User: The target is 8-oxo-dGTP diphosphatase from Lactobacillaceae, and the binder is an antibody Fv.

Target sequence: MSKIQVVGAIIIKDHKLLAAQRASNRVLGGYWEFPGGKIEPSETPEAAMSRELKEEFGAKATVFEKFSIDGIAELEFGEVILHCYYVRLDSNISKTIAHDELRWVTPDEALALDWAPSDVAVIKALAKTGFNYEY

Starting design: VH: EVQLVESGAEVKKPGSSVKVSCKASGRTFKYNIMHWVRQAPGQGLEWMGGIDLLRGKPYYAQKFQGRVTITADESTSTAYMELSSLRSEDTAVYYCAYQNLLIQSGMDVWGQGTTVTVSS VL: QSALTQPASVSGSLGQSVTISCTGTSSDVEGLIELSWYQQHPGKAPNLMIYEDERSPGVSNRFSGSKSGNTASLTISGLQAEDEADYYCSSSAKNGKQVFGGGTKLTVL

Predicted structure:
Amino acid sequence: MSKIQVVGAIIIKDHKLLAAQRASNRVLGGYWEFPGGKIEPSETPEAAMSRELKEEFGAKATVFEKFSIDGIAELEFGEVILHCYYVRLDSNISKTIAHDELRWVTPDEALALDWAPSDVAVIKALAKTGFNYEY
Amino acid sequence: EVQLVESGAEVKKPGSSVKVSCKASGRTFKYNIMHWVRQAPGQGLEWMGGIDLLRGKPYYAQKFQGRVTITADESTSTAYMELSSLRSEDTAVYYCAYQNLLIQSGMDVWGQGTTVTVSS
Amino acid sequence: QSALTQPASVSGSLGQSVTISCTGTSSDVEGLIELSWYQQHPGKAPNLMIYEDERSPGVSNRFSGSKSGNTASLTISGLQAEDEADYYCSSSAKNGKQVFGGGTKLTVL
């Protein structure tokens, strides 16, 4: 049984969440997600989170605590597990190589987006918080 | 085991339509894209279109603009491709192919192919 | 023709290595996103061999894929008779579209 471990960034500013739309030429193109990616072998989740934001956004980031709800997408032979972390961007976003759009959304706006299957449980739980996290 | 089983061979006249079915089993239907790919005799593979089964959203190659309709029925785990206004150059083998939406992969499961012959 | 260009044919001797190229020729396939390789024997459906640089389950480690700029390569080492087949690359394009290369016939001498 195979488990694919993925990290995702919860980036909150002024009570809005940064939602990222997967580029239309990628798998799940056009779906919205928490920006992130696979955890590499021998890599901690926090290191993976920092690495992914550098690669995808060209951004420096501080990784804070893990959100209590994981995203799970179950498959016949395994599962995808999404671990989300609160993240503060410490620099501007200088590129967006994996996403067609970035959007700052309120809880209601977030719930209206078409989220990737592994991200749905996380966004539903997170939206109840009102995006109030203080770094 | 994941399987795609297509409907049987068809002989059609020019100007008519054909609708090929592709019944899936062994994988959760809605977490896939069902692609349709054809191959004329002695020719290469040609992508016609597909459907994101989670959103129910079809995508079409520009070449087939207005002639192809791709649909799915989740209750029977079956996808359909209908090609209208048939011409002799539409004679080909028509494949359905699965791509998983949740795992990064290509088209990893293929149907056996449906031969469609268009002749007068 | 296709936005992905492949040589029409390549050949190699038993036990040797061959490389099949796939080059993007339009902005629709820029970066060769989701680049994949398929093998097709006569009368059979295509079979996924490689997605990006990962072999499909059950595929021999004699098959490997690489990508540099706008060109991808499929390398087959230790050629065997059963490797004689047609090989296709494919790439994602914008708006959920897919593109196949024209195909390459591999002959094993």

What is the site like?

Expert: One part is a largely loop-forming stretch from Ser24 to Tyr31. Another runs from Ala73 to Val80, with acidic Glu76 between hydrophobic Leu75 and Phe77. Ile4 on a strand and Pro117 in a helix add nonpolar surface. All structures and binding outcomes here are computed, and none comes from an experiment.

Numbering is sequential along each chain. Binder residues carry VH or VL, and unlabelled residues are the target's. Each mutant is built on and compared with the incumbent, the best design so far.

User: VH Arg27 rests against Glu76. What does VH Arg27Tyr do?

Expert: Predicted binding is reduced, and the starting design stays. The mutant has no reliable pose, so lost charge attraction to Glu76 is only a possible reason.

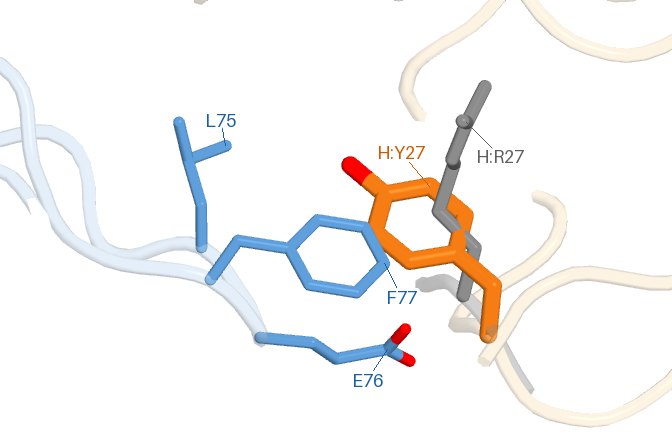
VH Arg27Tyr near Leu75, Glu76 and Phe77, with the old side chain gray, the new one orange and target residues blue. These views use one predicted model apiece and draw its polar contacts as dashes; the description keeps to bonds found in a majority of the models.

User: VH Asp52 hydrogen-bonds to target Tyr31. How about VH Asp52Leu?

Expert: This is predicted to impair binding severely, leaving the pose uncertain. Leucine is similar in shape but its side chain cannot accept a hydrogen bond, which probably matters here.

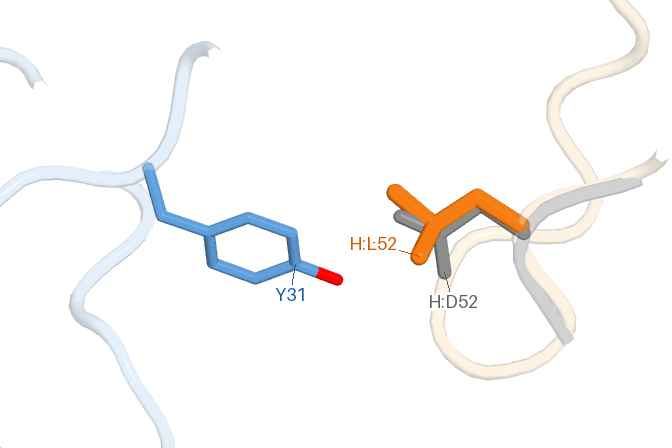
VH Asp52Leu laid onto the earlier design's pose, beside target Tyr31.

User: VL Ser92 lies against Asn25 and hydrogen-bonds to its backbone. What happens with VL Ser92Gly?

Expert: Predicted binding is improved, making this the incumbent. Glycine only grazes Asn25, while a salt bridge appears between VL Glu54 and Lys38. Removing the side chain may let the Fv settle differently, repaying the lost hydrogen bond.

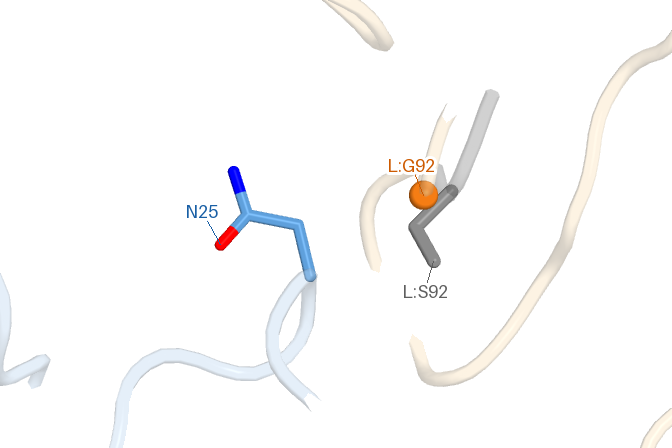
VL Ser92Gly beside target Asn25.

User: VH Leu102 sits on Leu75 and Pro117, while VL Lys94 hardly reaches Ser24 and Asn25. What of VH Leu102Phe + VL Lys94His?

Expert: The pair is predicted to impair binding. Both new residues keep the old contacts, and VH Arg27 gains a salt bridge to Glu76. However, VH Ile103 leaves Ile4 and Leu75, and the bridge to Lys38 disappears. The bulky phenyl ring may displace its neighbour, though neither change is isolated.

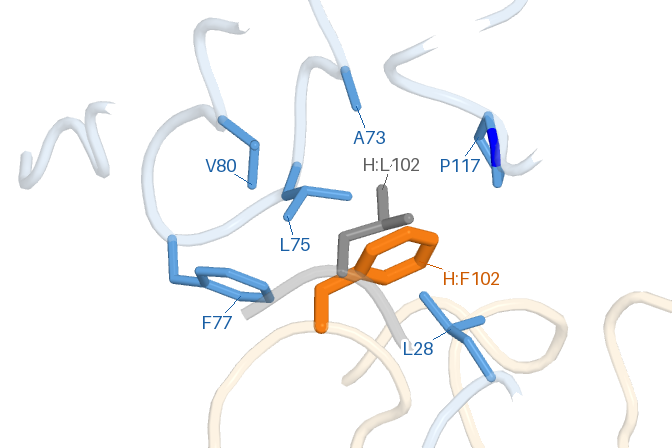
VH Leu102Phe among target Leu28, Ala73, Leu75, Phe77, Val80 and Pro117.

User: VH Arg27 now just brushes Glu76 and Phe77. VH Arg55 lies against target Tyr31, hydrogen-bonding to it and to the Gly29 backbone. And VH Arg27Glu + VH Arg55Tyr?

Expert: Predicted binding is greatly reduced, with no dependable pose. Placing an acid near Glu76 could be responsible, as could disrupting the hydrogen bonds of VH Arg55.

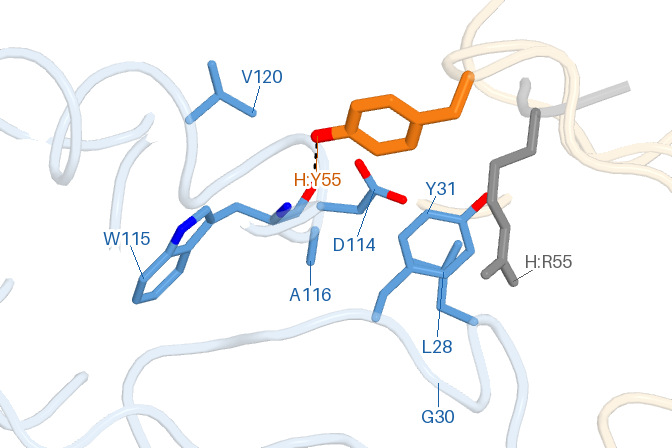
VH Arg55Tyr with target residues including Leu28, Gly30, Tyr31 and Asp114.

User: VH Tyr31 makes only glancing contact with Glu74. How does VH Tyr31Pro fare?

Expert: It is predicted to impair binding sharply, and the complex cannot be placed with confidence. So faint a contact does not explain this. Proline restricts the backbone and may distort CDR-H1.

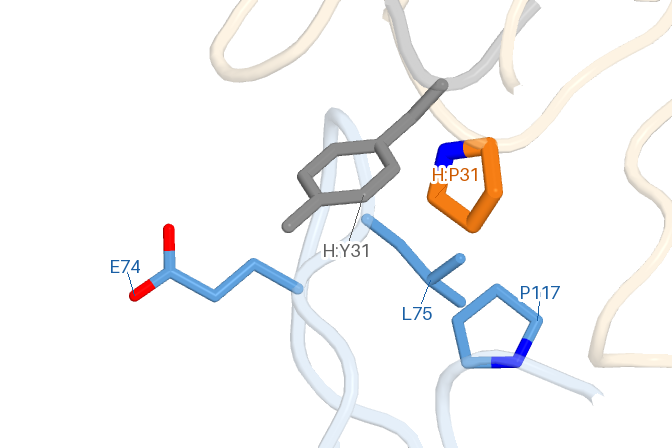
VH Tyr31Pro near target Glu74, Leu75 and Pro117.

User: Consider VH Arg55Asn + VH Leu102Val. The arginine engages Gly29 and target Tyr31, and the leucine meets Leu75 and Pro117.

Expert: Predicted binding is essentially unchanged, so the incumbent stays. Asparagine keeps only a hydrogen bond to target Tyr31, while valine holds both of leucine's partners and adds Ala73. The changes may each be neutral, or they may offset one another.

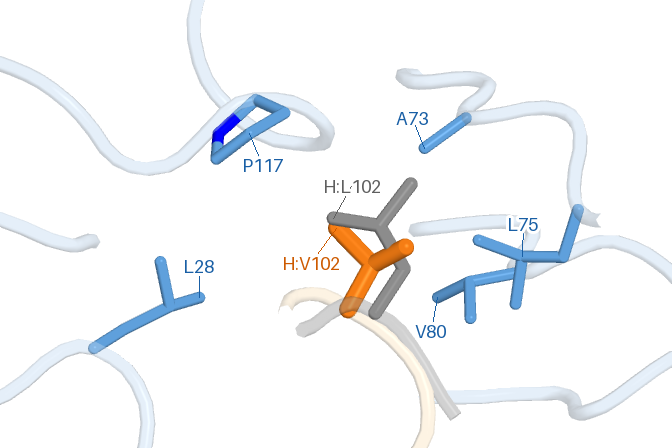
VH Leu102Val among target Leu28, Ala73, Leu75, Val80 and Pro117.

User: VH Arg27 skims Glu76 and Phe77, as VL Ala93 does Ser24 and Asn25. What follows from VH Arg27Tyr + VL Ala93Gly?

Expert: Predicted binding is much reduced, and no trustworthy pose emerges. The tyrosine is already unfavourable alone in the starting design. Glycine might also loosen CDR-L3, but these marginal contacts offer little explanation.

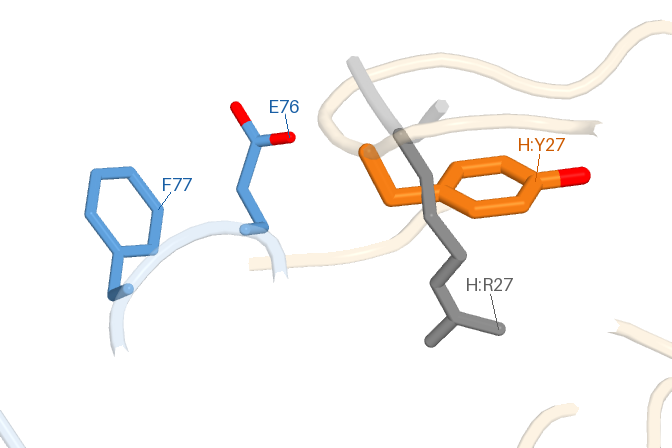
VH Arg27Tyr beside target Glu76 and Phe77.

User: VH Thr28 hydrogen-bonds to Glu76 through both backbone and side chain, and VH Leu102 still covers Leu75 and Pro117. What about VH Thr28Ile + VH Leu102Ile?

Expert: Together they are predicted to impair binding. VH Ile102 reaches Ala73 and Val80 as well as the old partners, but VH Ile28 merely leans on Glu76. Losing the hydrogen bonds plausibly outweighs any benefit from broader packing.

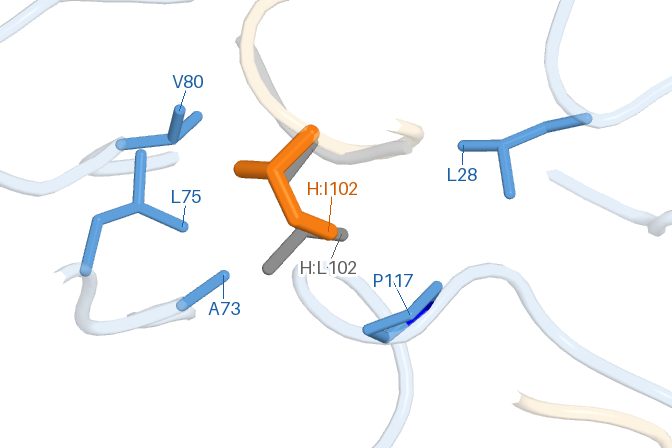
VH Leu102Ile among target Leu28, Ala73, Leu75, Val80 and Pro117.

User: VL Gly92 scarcely meets Asn25. What is expected of VL Gly92Ile?

Expert: Predicted binding is strongly reduced, without a reliable pose to inspect. Since glycine also outperforms serine, there is probably little room for a side chain here.

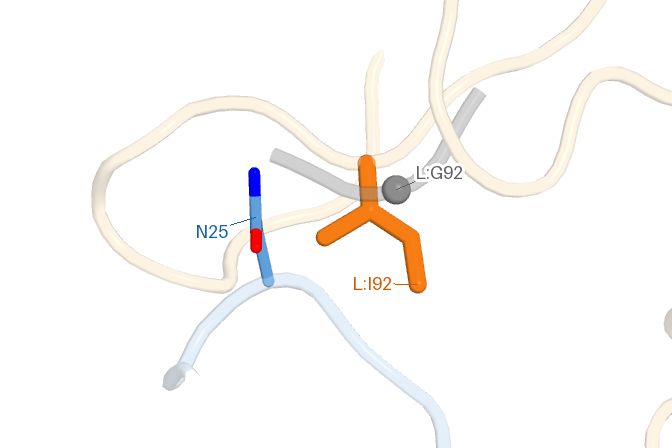
VL Gly92Ile beside target Asn25.

User: Take VH Leu102Ile + VL Gly96His. The leucine contacts Leu75 and Pro117, and the glycine shares a backbone-to-backbone hydrogen bond with Ser24.

Expert: Predicted binding is greatly improved, and both changes enter the incumbent. Isoleucine again adds Ala73 and Val80. Histidine keeps the backbone bond and lays its side chain against Ser24 and Gly29, while VH Ile103 gains Gly78. Fuller packing on both parts of the site is a likely reason, although this mutant cannot divide the credit.

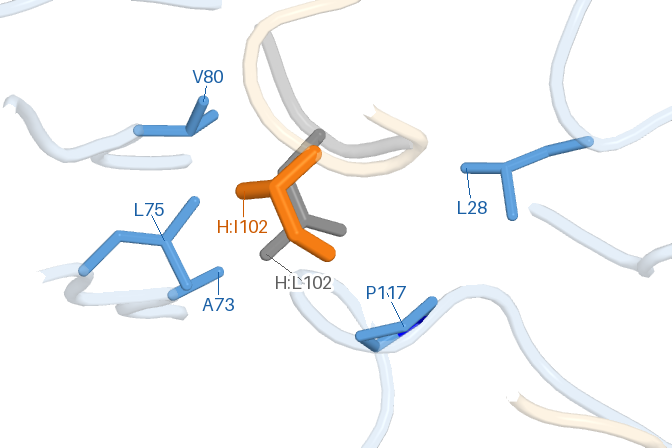
VH Leu102Ile with target Leu28, Ala73, Leu75, Val80 and Pro117.

User: VH Thr28 hydrogen-bonds to Glu76, and VL Ile33 rests on Asn25 and Arg26. How does VH Thr28Ser + VL Ile33Val compare?

Expert: It is predicted to improve binding and becomes the incumbent. Serine preserves the bonds to Glu76, and valine preserves the packing. Each sheds a carbon while keeping its chemistry, which might ease the fit, but the contacts do not explain the gain.

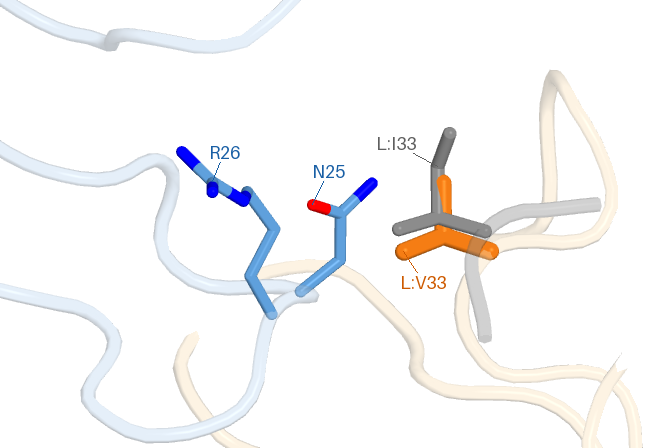
VL Ile33Val beside target Asn25 and Arg26.

User: VH Asp52 still hydrogen-bonds to target Tyr31. What does VH Asp52Ser give?

Expert: A large reduction in predicted binding. Serine finds no stable partner. Although VH Ile103 gains Leu75, VH Leu54 loses Pro117, VH Arg55 loses its bond to the Gly30 backbone, and VH Ile102 loses Ala73. With leucine also unfavourable, aspartate's reach and hydrogen bonding seem to hold this region in place.

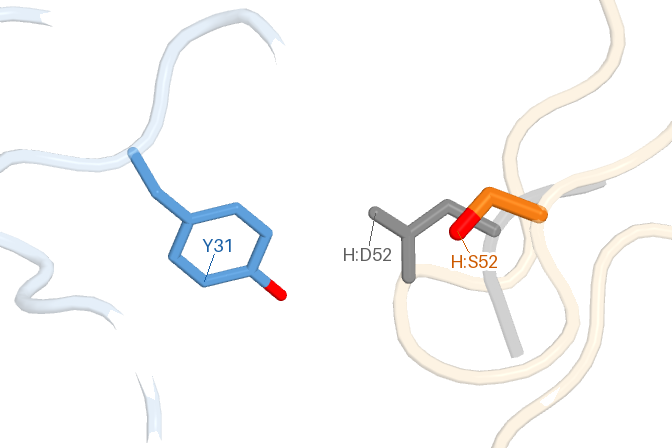
VH Asp52Ser beside target Tyr31.

User: VH Ser28 bonds to Glu76, and VL Val33 lies against Asn25 and Arg26. And VH Ser28Lys + VL Val33Gly?

Expert: These are predicted to impair binding heavily. Lysine keeps only the backbone bond and forms no salt bridge to Glu76, while glycine retains just a trace of contact with Asn25. VL Glu34 gains salt bridges to Arg22 and Arg26, and VH Ile103 trades Glu79 for Leu75, but VH Asp52 loses target Tyr31. Either the missing hydroxyl or the missing valine packing could be to blame.

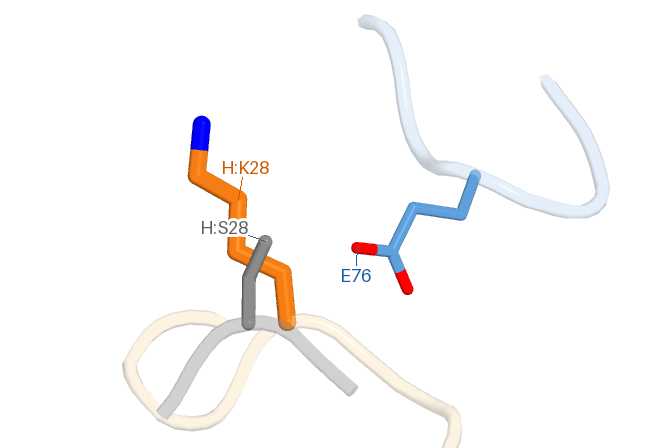
VH Ser28Lys beside target Glu76.

User: VH Ile103 contacts Ile4, Phe77, Gly78 and Glu79, and the VL Asn95 backbone bonds to Ser24. What about VH Ile103Thr + VL Asn95Asp?

Expert: Predicted binding is reduced. Aspartate keeps the backbone bond, but threonine retains only Gly78. VH Val2 replaces VH Asn100 against Phe77, and VH Ile102 picks up Val80. Lost hydrophobic coverage is the likelier cause, though the new charge may contribute.

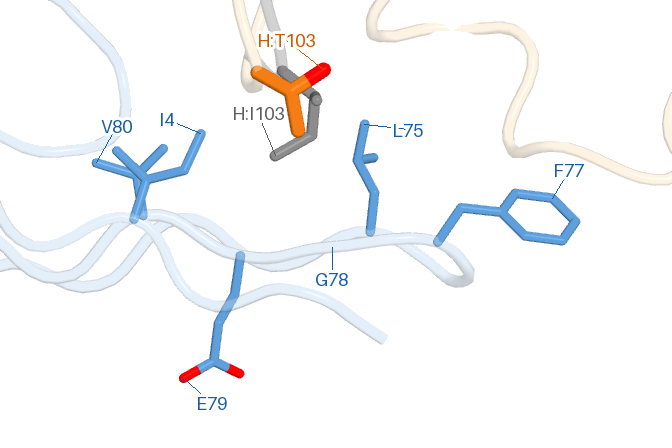
VH Ile103Thr among target Ile4, Leu75, Phe77, Gly78, Glu79 and Val80.

User: VH Ile102 currently sits against Ala73, Leu75 and Pro117. What happens with VH Ile102Leu alone?

Expert: Predicted binding is sharply reduced, which isolates the value of isoleucine in this incumbent. Leucine touches the same residues, and VH Tyr31 gains Pro117. Yet VH Ser28 loses its side-chain bond to Glu76, VH Arg55 loses its bond to Gly30, and VH Ile103 swaps Glu79 for Leu75. Isoleucine's shape may seat the Fv so that those bonds can form.

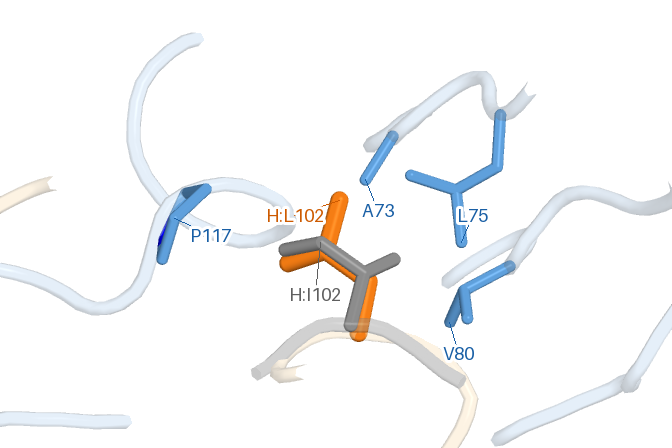
VH Ile102Leu among target Ala73, Leu75, Val80 and Pro117.

User: VH Arg27 now leans on Phe77, and VH Gln104 on Val27. How does VH Arg27Tyr + VH Gln104Glu do?

Expert: It is predicted to impair binding. Tyrosine contacts Glu76 and Phe77, while glutamate keeps Val27 and forms a salt bridge with Arg22. VH Arg55 adds a hydrogen bond to target Tyr31, VH Gln99 meets Val27, and VH Ile102 meets Val80. Against these gains, VH Ser28 loses its side-chain bond to Glu76. Tyrosine may disturb that neighbour, consistent with its other results, but glutamate's effect is unresolved.

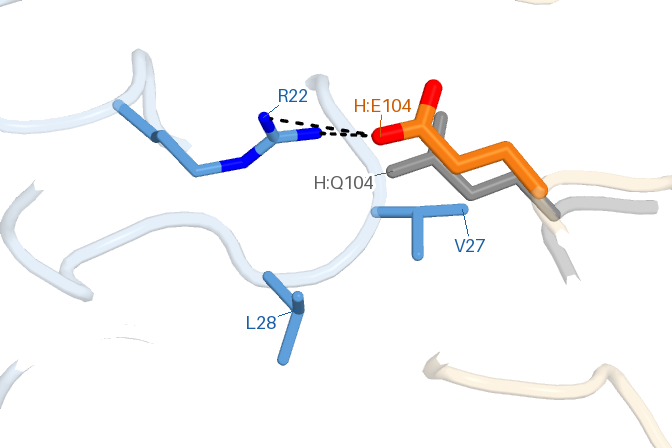
VH Gln104Glu near target Arg22, Val27 and Leu28.

User: Which design is best overall?

Expert: The incumbent with VH Thr28Ser + VH Leu102Ile + VL Ile33Val + VL Ser92Gly + VL Gly96His. Its predicted binding is greatly improved over the start, and its interface is modelled with confidence.

Final design: VH: EVQLVESGAEVKKPGSSVKVSCKASGRSFKYNIMHWVRQAPGQGLEWMGGIDLLRGKPYYAQKFQGRVTITADESTSTAYMELSSLRSEDTAVYYCAYQNLIIQSGMDVWGQGTTVTVSS VL: QSALTQPASVSGSLGQSVTISCTGTSSDVEGLVELSWYQQHPGKAPNLMIYEDERSPGVSNRFSGSKSGNTASLTISGLQAEDEADYYCSSGAKNHKQVFGGGTKLTVL

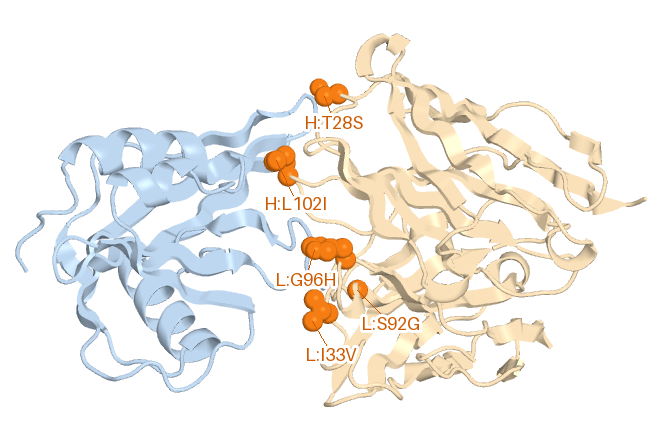
The whole final complex, with the target pale blue, the binder pale orange and side chains that differ from the start as orange spheres.

User: What does this target want from a binder?

Expert: The predictions favor an aliphatic CDR-H3 of particular shape: VH Leu101 on Leu28, VH Ile102 on Ala73, Leu75 and Pro117, and VH Ile103 across Ile4 and Phe77 to Glu79. Around it they favor polar anchors, with VH Asp52 bonding to target Tyr31, VH Arg55 alongside, and a small hydroxyl residue at VH 28 for Glu76. Along the Ser24 loop, glycine is preferred at VL 92. The best design also has compact VL Val33, VL Glu34 bonding to the Val27 backbone, and VL His96 on Ser24 and Gly29, though the valine and histidine are assessed only in pairs.

The predictions argue against replacing VH Asp52, and against tyrosine at VH 27, proline at VH 31, bulk at VL 92 or leucine at VH 102. Less directly, they discourage phenylalanine at VH 102, threonine at VH 103 and removing the hydroxyl at VH 28. Added salt bridges do not ensure better predicted binding when existing hydrogen bonds or packing are lost.